The target was an AlpA family phage regulatory protein from Pseudomonadota, possibly a single domain of it. Its site spanned helix, strand and loop residues, mixing arginines with nonpolar side chains.

Target sequence: MQTAPFTTSSEARATTSATTSSGALAATSPIRLLMLPAVLERVTISRSGWYIGIREGRYPAPVRLSPRRVAWRESDINRLIQQLAAE

Starting antibody Fv: VH: EVQLVESGGGLVQPDGSLRLSCAVSGYSNVKGINMNWIRQTPGKGLEWVASVYPDGSTDYNPSVKGRITISRDGSKNTFYLQMNSLRAEDTAVYYCAKEYDKSFSMDFDVWGQGTLVTVSS VL: DIQLTQSPSSLSASVGDRVTITCRASKSISSFGFSIMNWYQQKPGRAPKLLIYAASYLDSGVPSRFSGSGSGTDFTLTISSLQPEDFATYYCQQWDGIVLTFGQGTKVEIK

In silico complex, binder last:
Amino acid sequence: MQTAPFTTSSEARATTSATTSSGALAATSPIRLLMLPAVLERVTISRSGWYIGIREGRYPAPVRLSPRRVAWRESDINRLIQQLAAE
Amino acid sequence: EVQLVESGGGLVQPDGSLRLSCAVSGYSNVKGINMNWIRQTPGKGLEWVASVYPDGSTDYNPSVKGRITISRDGSKNTFYLQMNSLRAEDTAVYYCAKEYDKSFSMDFDVWGQGTLVTVSS
Amino acid sequence: DIQLTQSPSSLSASVGDRVTITCRASKSISSFGFSIMNWYQQKPGRAPKLLIYAASYLDSGVPSRFSGSGSGTDFTLTISSLQPEDFATYYCQQWDGIVLTFGQGTKVEIK
């Protein structure tokens, strides 16, 4: 059963990716959300270091899933990792 | 039903040491708990002391860093607060409190009954 | 650190009264785009009990006469019709990503 997406939440629905020239369709990757444990494993940063970095604007802010729950877009995490690897 | 029970409080002399314990029962995902110690001075409000997370990392109130260590027993349902170089201002009721499962809001949904630490002057 | 100042420090009210407690933060509570502000009730000799999380959401089992609101620096806890069992001290609490702080408490006495 397809449920309606949370239009007021931070969740996003997956889209198909396509590669075209001449501006027909923008290529998009499926949007994947990562919970904190998966984020920390990938960035190899402590929990407190992660949140300090977010507060200071160095790391991506989370998206809200519910009043108590957050996640991060995998694309934002991948972008950060690419930036850190270029240093 | 999840329950937290603190123990190890008591009377201690200034500059002394004490280890508090927090035992968890009635909860299947103990390894996933973010555990916190929060203290309350007599007749005053609440002060966060320390947190320990499932990966073993920790956070401390700057006022206690270097004197207090929070830890968890990886094989048991027990969390600890090691307190060293105790001062009169450390006299308080000490609570362990767990965060709501996977909560971002750092809300403490279950608290123990508290254990009293008295540092004689 | 973000300091939380509650007003009033204490109050006396009658059963059935509407009671409002404020919590003012020394800096905006908008960490990570969310208002991380929680409220607790503590009765004498007991541990605190969570009432409100994320500024305005009631914890499970909390009576609907309790409500929370606010954003930025100004937050309120409201008891729409005070009951005898609401005699307690109420605390607000925030988290700025590093340090948790609590307000100093508001004692509510029933006349």

All structures and effects described here were computed, with predictions assessed at the binding interface, and none was measured. Antibody residues are labelled heavy or light and numbered sequentially along each chain; unlabelled residues belong to the target. Each candidate was made from and compared with the incumbent, the best design up to that point.

## Candidate 1

Light F32→M, in CDR-L1, left predicted binding essentially unchanged. The phenylalanine had packed against Y51, I54 and P62. Methionine kept the first two contacts and light S31 reached R55, suggesting that an aromatic ring was dispensable here. The starting design remained the incumbent.

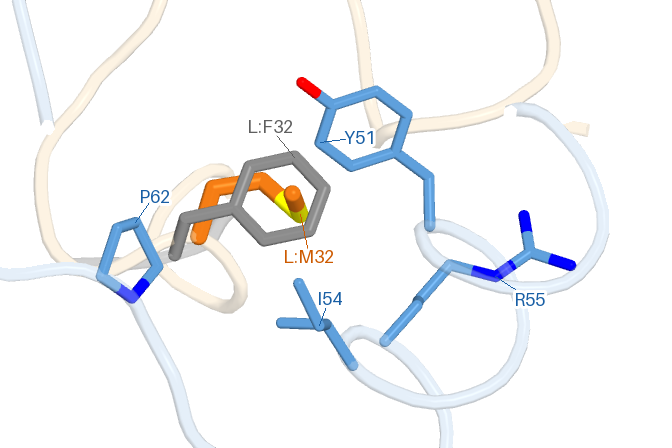
Light F32→M is shown with Y51, I54, R55 and P62, with the old side chain gray, the new one orange and target residues blue. Each close-up shows one of several predicted models, with close polar atoms joined by dashes; the text goes by what most predictions agree on, which may be fewer bonds.

## Candidate 2

Light F34→H, also in CDR-L1, weakened the modelled interaction. Phenylalanine had rested on R64 and V70, whereas histidine only grazed R64. The smaller, more polar ring probably made a poorer cover for valine and the aliphatic part of arginine.

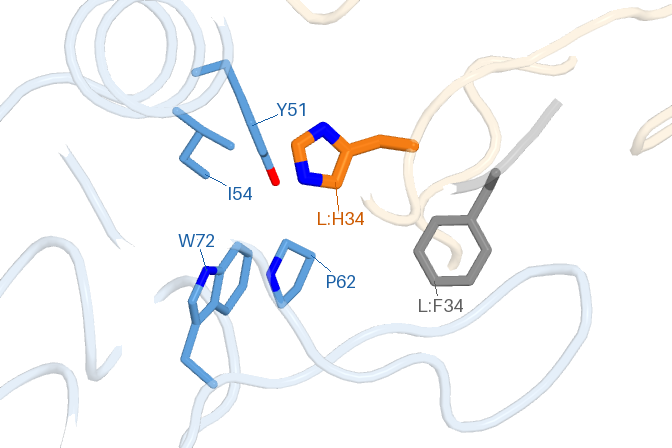
Light F34→H is shown with Y51, I54, P62 and W72, the old binder overlaid on the new pose.

## Candidate 3

Heavy Y53→L, D101→R and S103→L together scored far below the incumbent. The pose shifted. In CDR-H2, the leucine still packed on R47 but lacked the tyrosine's hydrogen bond. In CDR-H3, heavy L103 lost the serine's contact with R68, and heavy R101 put a positive charge near R69 where a backbone hydrogen bond had been. Repulsion plausibly contributed, although no change was isolated.

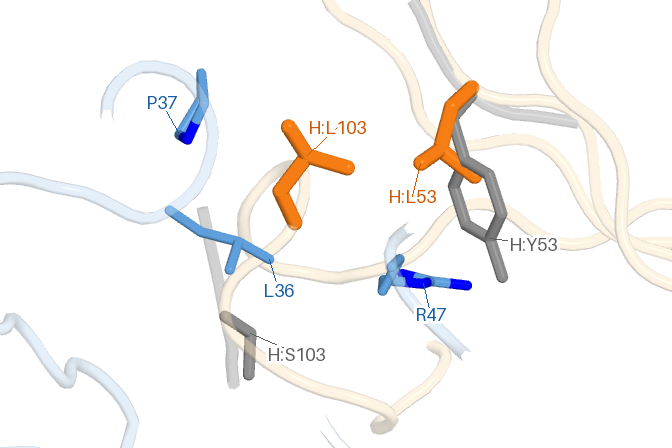
Heavy S103→L and Y53→L are shown with L36, P37 and R47, the old binder overlaid on the new pose.

## Candidate 4

With light F34→N, Y57→F and D59→F, the candidate underperformed severely in silico. No reliable pose emerged, so new contacts could not be assessed. The original residues had covered R64 and V70, packed on P67 and formed a salt bridge with R68, respectively.

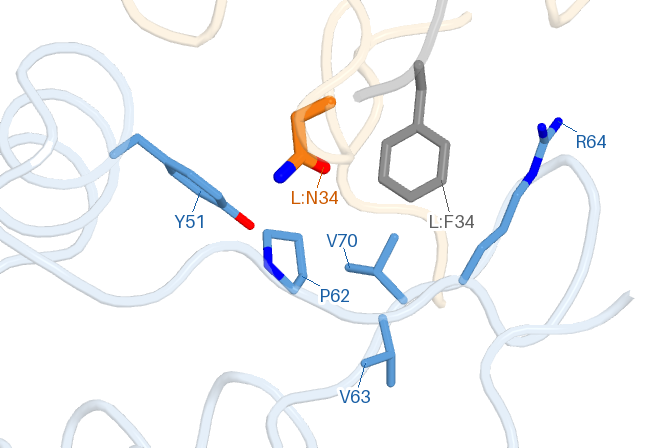
Light F34→N is shown with Y51, P62, V63, R64 and V70, the variant overlaid on the earlier pose.

## Candidate 5

Light G97→L, in CDR-L3, strengthened the modelled interaction. Glycine had scarcely reached Y51, while leucine packed against both Y51 and R55. The added side chain probably filled open space along this helix, burying nonpolar surface. Light F32 exchanged its Y51 contact for A61, and heavy K102 lost a backbone hydrogen bond to R69. This candidate became the incumbent.

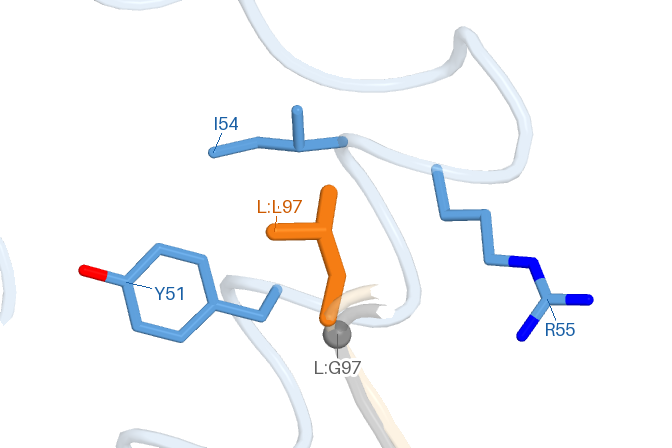
Light G97→L is shown with Y51, I54 and R55.

## Candidate 6

Combining light Y53→S, D59→Y and L97→H gave far weaker predicted binding. The changes removed the framework tyrosine lying against R68, an aspartate paired with the same arginine, and the leucine on Y51 and R55. The complex could not be modelled with confidence, leaving their separate effects unresolved.

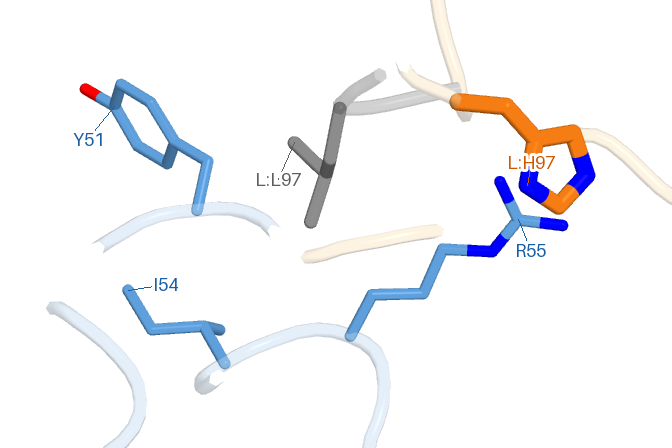
Light L97→H is shown with Y51, I54 and R55, the variant overlaid on the earlier pose.

## Candidate 7

Light F32→T scored level with the incumbent. Threonine gave up the packing on I54, A61 and P62, only brushing I54. However, heavy F104 reached P62 and light L97 reached I54, so neighbouring residues may have compensated. The change was not kept.

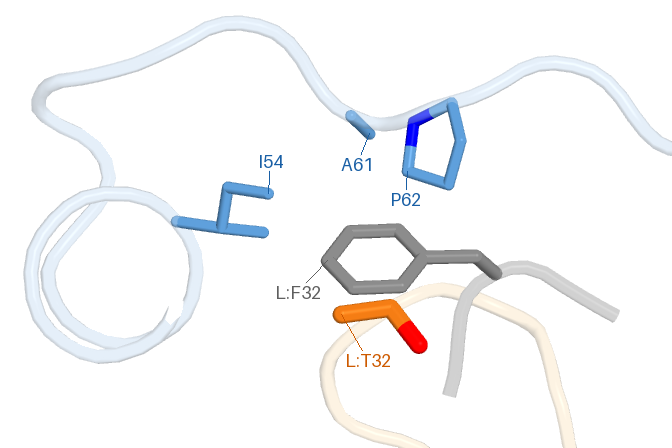
Light F32→T is shown with I54, A61 and P62.

## Candidate 8

Light F34→D, Y53→G and Y57→E made the modelled interaction much weaker. The glutamate formed a salt bridge with R68 in place of the tyrosine's packing on P67. The aspartate and glycine largely lost the contacts with R64, V70 and R68, and heavy D101 lost its backbone hydrogen bond to R69. Complementary charge apparently could not replace three aromatic surfaces.

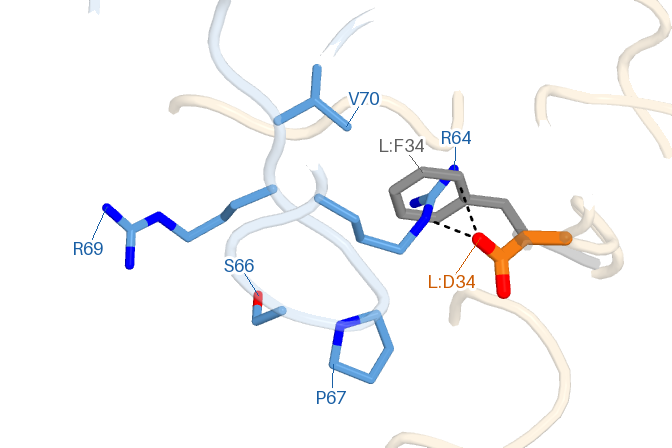
Light F34→D is shown with R64, S66, P67, R69 and V70.

## Candidate 9

Heavy G32→D, in CDR-H1, was neutral in silico. Neither residue made steady contact with the target, which probably explains the tolerance. Heavy D55 gained a hydrogen bond to the R47 backbone, but the incumbent stood.

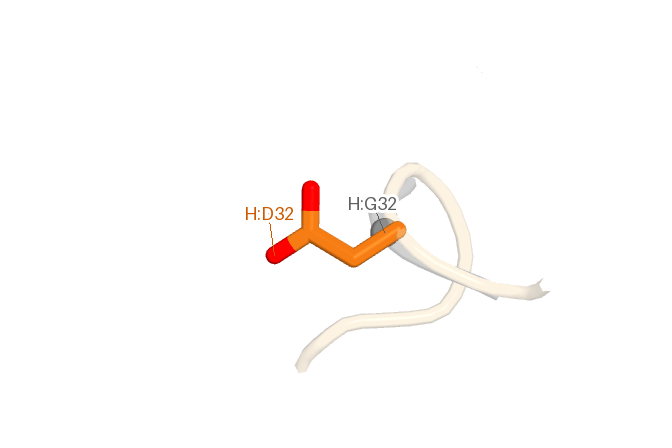
Heavy G32→D is shown, with no target residue near enough to draw.

## Candidate 10

The heavy S103→R candidate was predicted to bind far more weakly. Arginine packed on R68, which serine had only skimmed in the incumbent, but the backbone hydrogen bond from heavy D101 to R69 disappeared. A bulky cation beside two target arginines may have disturbed CDR-H3.

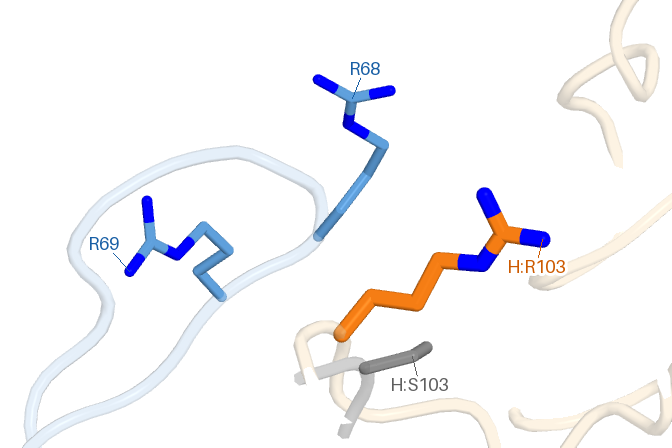
Heavy S103→R is shown with R68 and R69.

## Candidate 11

Heavy K102→R made no appreciable difference to predicted binding. Lysine had lightly touched R68 and R69 in the incumbent, and arginine packed on R69. Unlike the previous change, this one preserved the existing charge, which may explain why it was tolerated. It was not carried forward.

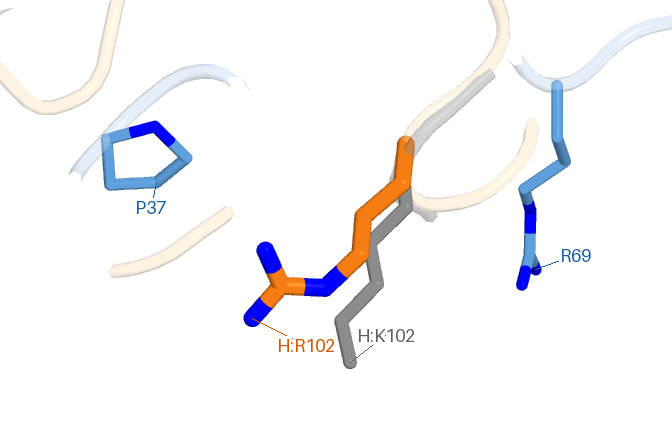
Heavy K102→R is shown with P37 and R69.

## Candidate 12

Light Y53→D alone scored far below the incumbent. Aspartate still contacted R68 and added a salt bridge, while heavy D101 again lost its backbone hydrogen bond to R69. The tyrosine's broad face probably supported the arginine, and the surrounding loop contacts, better than a short carboxylate did.

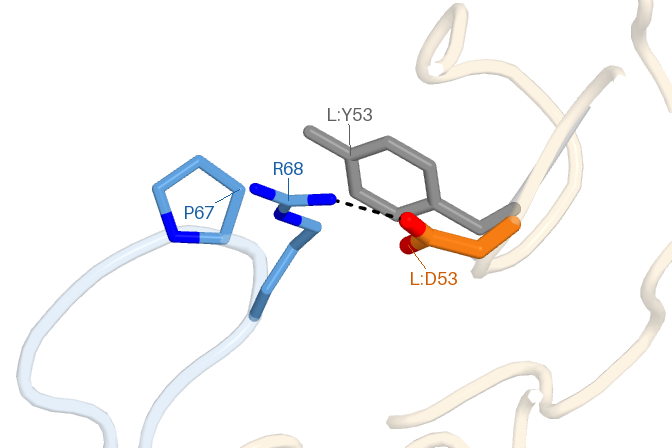
Light Y53→D is shown with P67 and R68.

## Candidate 13

Heavy D107→E with light I36→L and L97→G underperformed in silico. Glutamate preserved the salt bridge with R68, and light position 36 had no steady target contact in either form. The return to glycine removed packing on Y51 and R55. This was the likeliest cause, given the opposite result in candidate 5.

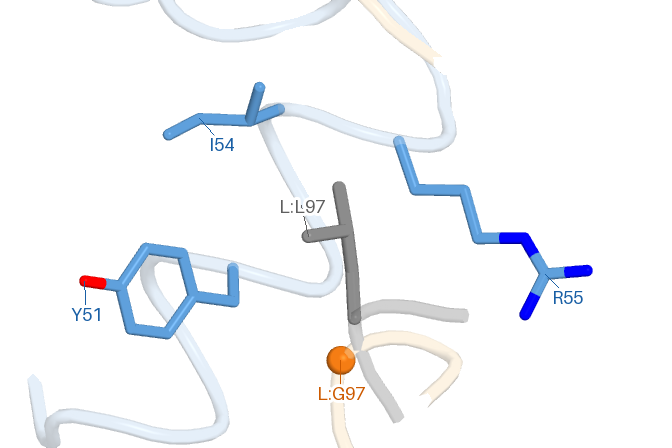
Light L97→G is shown with Y51, I54 and R55.

## Candidate 14

Heavy Y100→N with light Y53→W and L97→M lowered predicted affinity. Tryptophan retained R68 and also reached P67, but asparagine nearly lost the tyrosine's contact with R68, and methionine held Y51 without R55. The hydrogen bond from heavy D101 to R69 was also lost. Any of the three changes could have contributed.

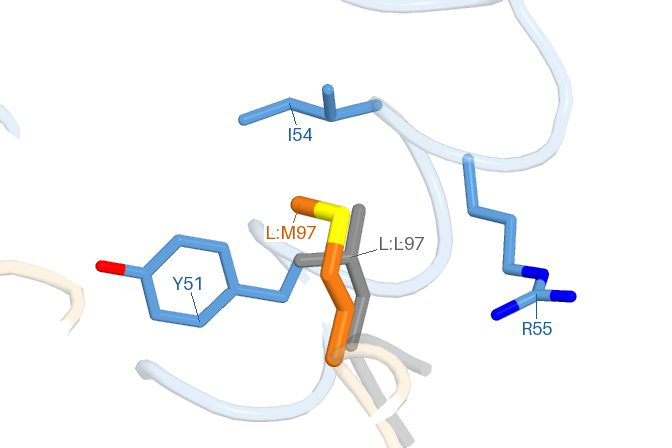
Light L97→M is shown with Y51, I54 and R55.

## Candidate 15

Heavy Y53→F, D59→N and S105→T together outperformed the incumbent in silico. Phenylalanine packed on R47 without the tyrosine's hydrogen bond. Asparagine gave up the salt bridge with R47 but kept the hydrogen bond to S48, and threonine remained marginal, near P67 and R68.

Elsewhere in CDR-H2, heavy D55 gained a hydrogen bond to the R47 backbone, and heavy S57 and T58 bonded to S48. This network may have outweighed the losses, although no single change could be credited. All three entered the new incumbent.

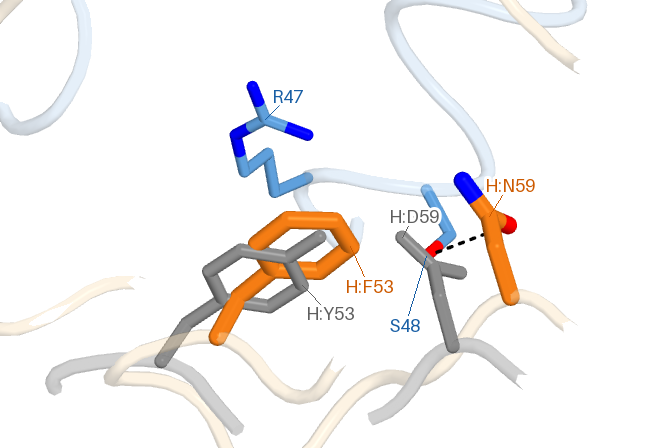
Heavy Y53→F and D59→N are shown with R47 and S48.

## Candidate 16

Heavy G32→D and D107→E with light Y57→N left the modelled interaction about as strong as before. Heavy D32 made no steady contact, the glutamate kept the R68 salt bridge, and the asparagine still packed on P67. Heavy F53 and P54 gained packing, perhaps offsetting the loss of two hydrogen bonds to S48 and of the salt bridge from light D59 to R68. The incumbent was retained.

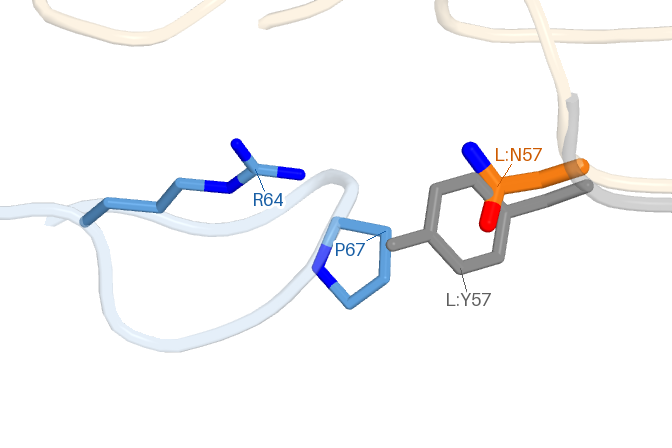
Light Y57→N is shown with R64 and P67.

## Final design and target preferences

Candidate 15 was the best design overall, carrying light G97→L and heavy Y53→F, D59→N and S105→T. It scored far above the starting design, and its interface was predicted with confidence.

Final sequence: VH: EVQLVESGGGLVQPDGSLRLSCAVSGYSNVKGINMNWIRQTPGKGLEWVASVFPDGSTNYNPSVKGRITISRDGSKNTFYLQMNSLRAEDTAVYYCAKEYDKSFTMDFDVWGQGTLVTVSS VL: DIQLTQSPSSLSASVGDRVTITCRASKSISSFGFSIMNWYQQKPGRAPKLLIYAASYLDSGVPSRFSGSGSGTDFTLTISSLQPEDFATYYCQQWDLIVLTFGQGTKVEIK

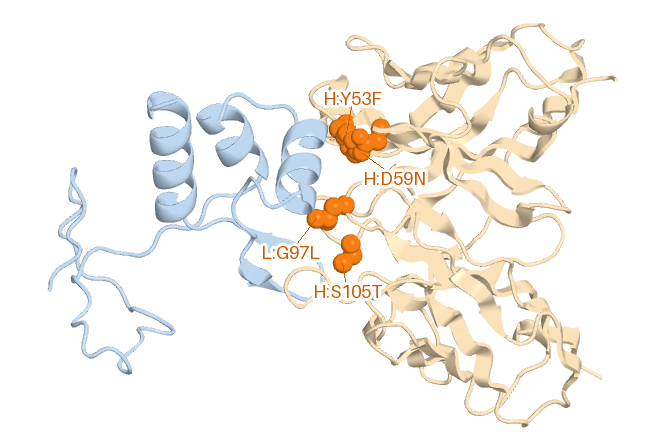
The final complex is shown with the target pale blue, the binder pale orange and side chains differing from the start as orange spheres.

The predictions favored nonpolar coverage of the helix bearing Y51, I52, I54 and R55. Leucine at light 97 gave the only isolated gain, working alongside light W95, light I98 and heavy F104. Phenylalanine at light 34 suited R64 and V70, whereas light 32 tolerated methionine or threonine.

Around R68, the preferred arrangement combined aromatic packing from light Y53 and heavy Y100 with salt bridges from heavy D107 and light D59. CDR-H3 added backbone hydrogen bonds to R68 and R69. At R47 and S48, the best model used a phenylalanine at heavy 53 and hydrogen bonds from heavy D55, S57, T58 and N59.

The predictions argued against introducing new positive charge into CDR-H3 beside R68 and R69, and against replacing light F34 or Y53 with smaller polar residues. Despite the site's many arginines, trading aromatic packing for a salt bridge was disfavored.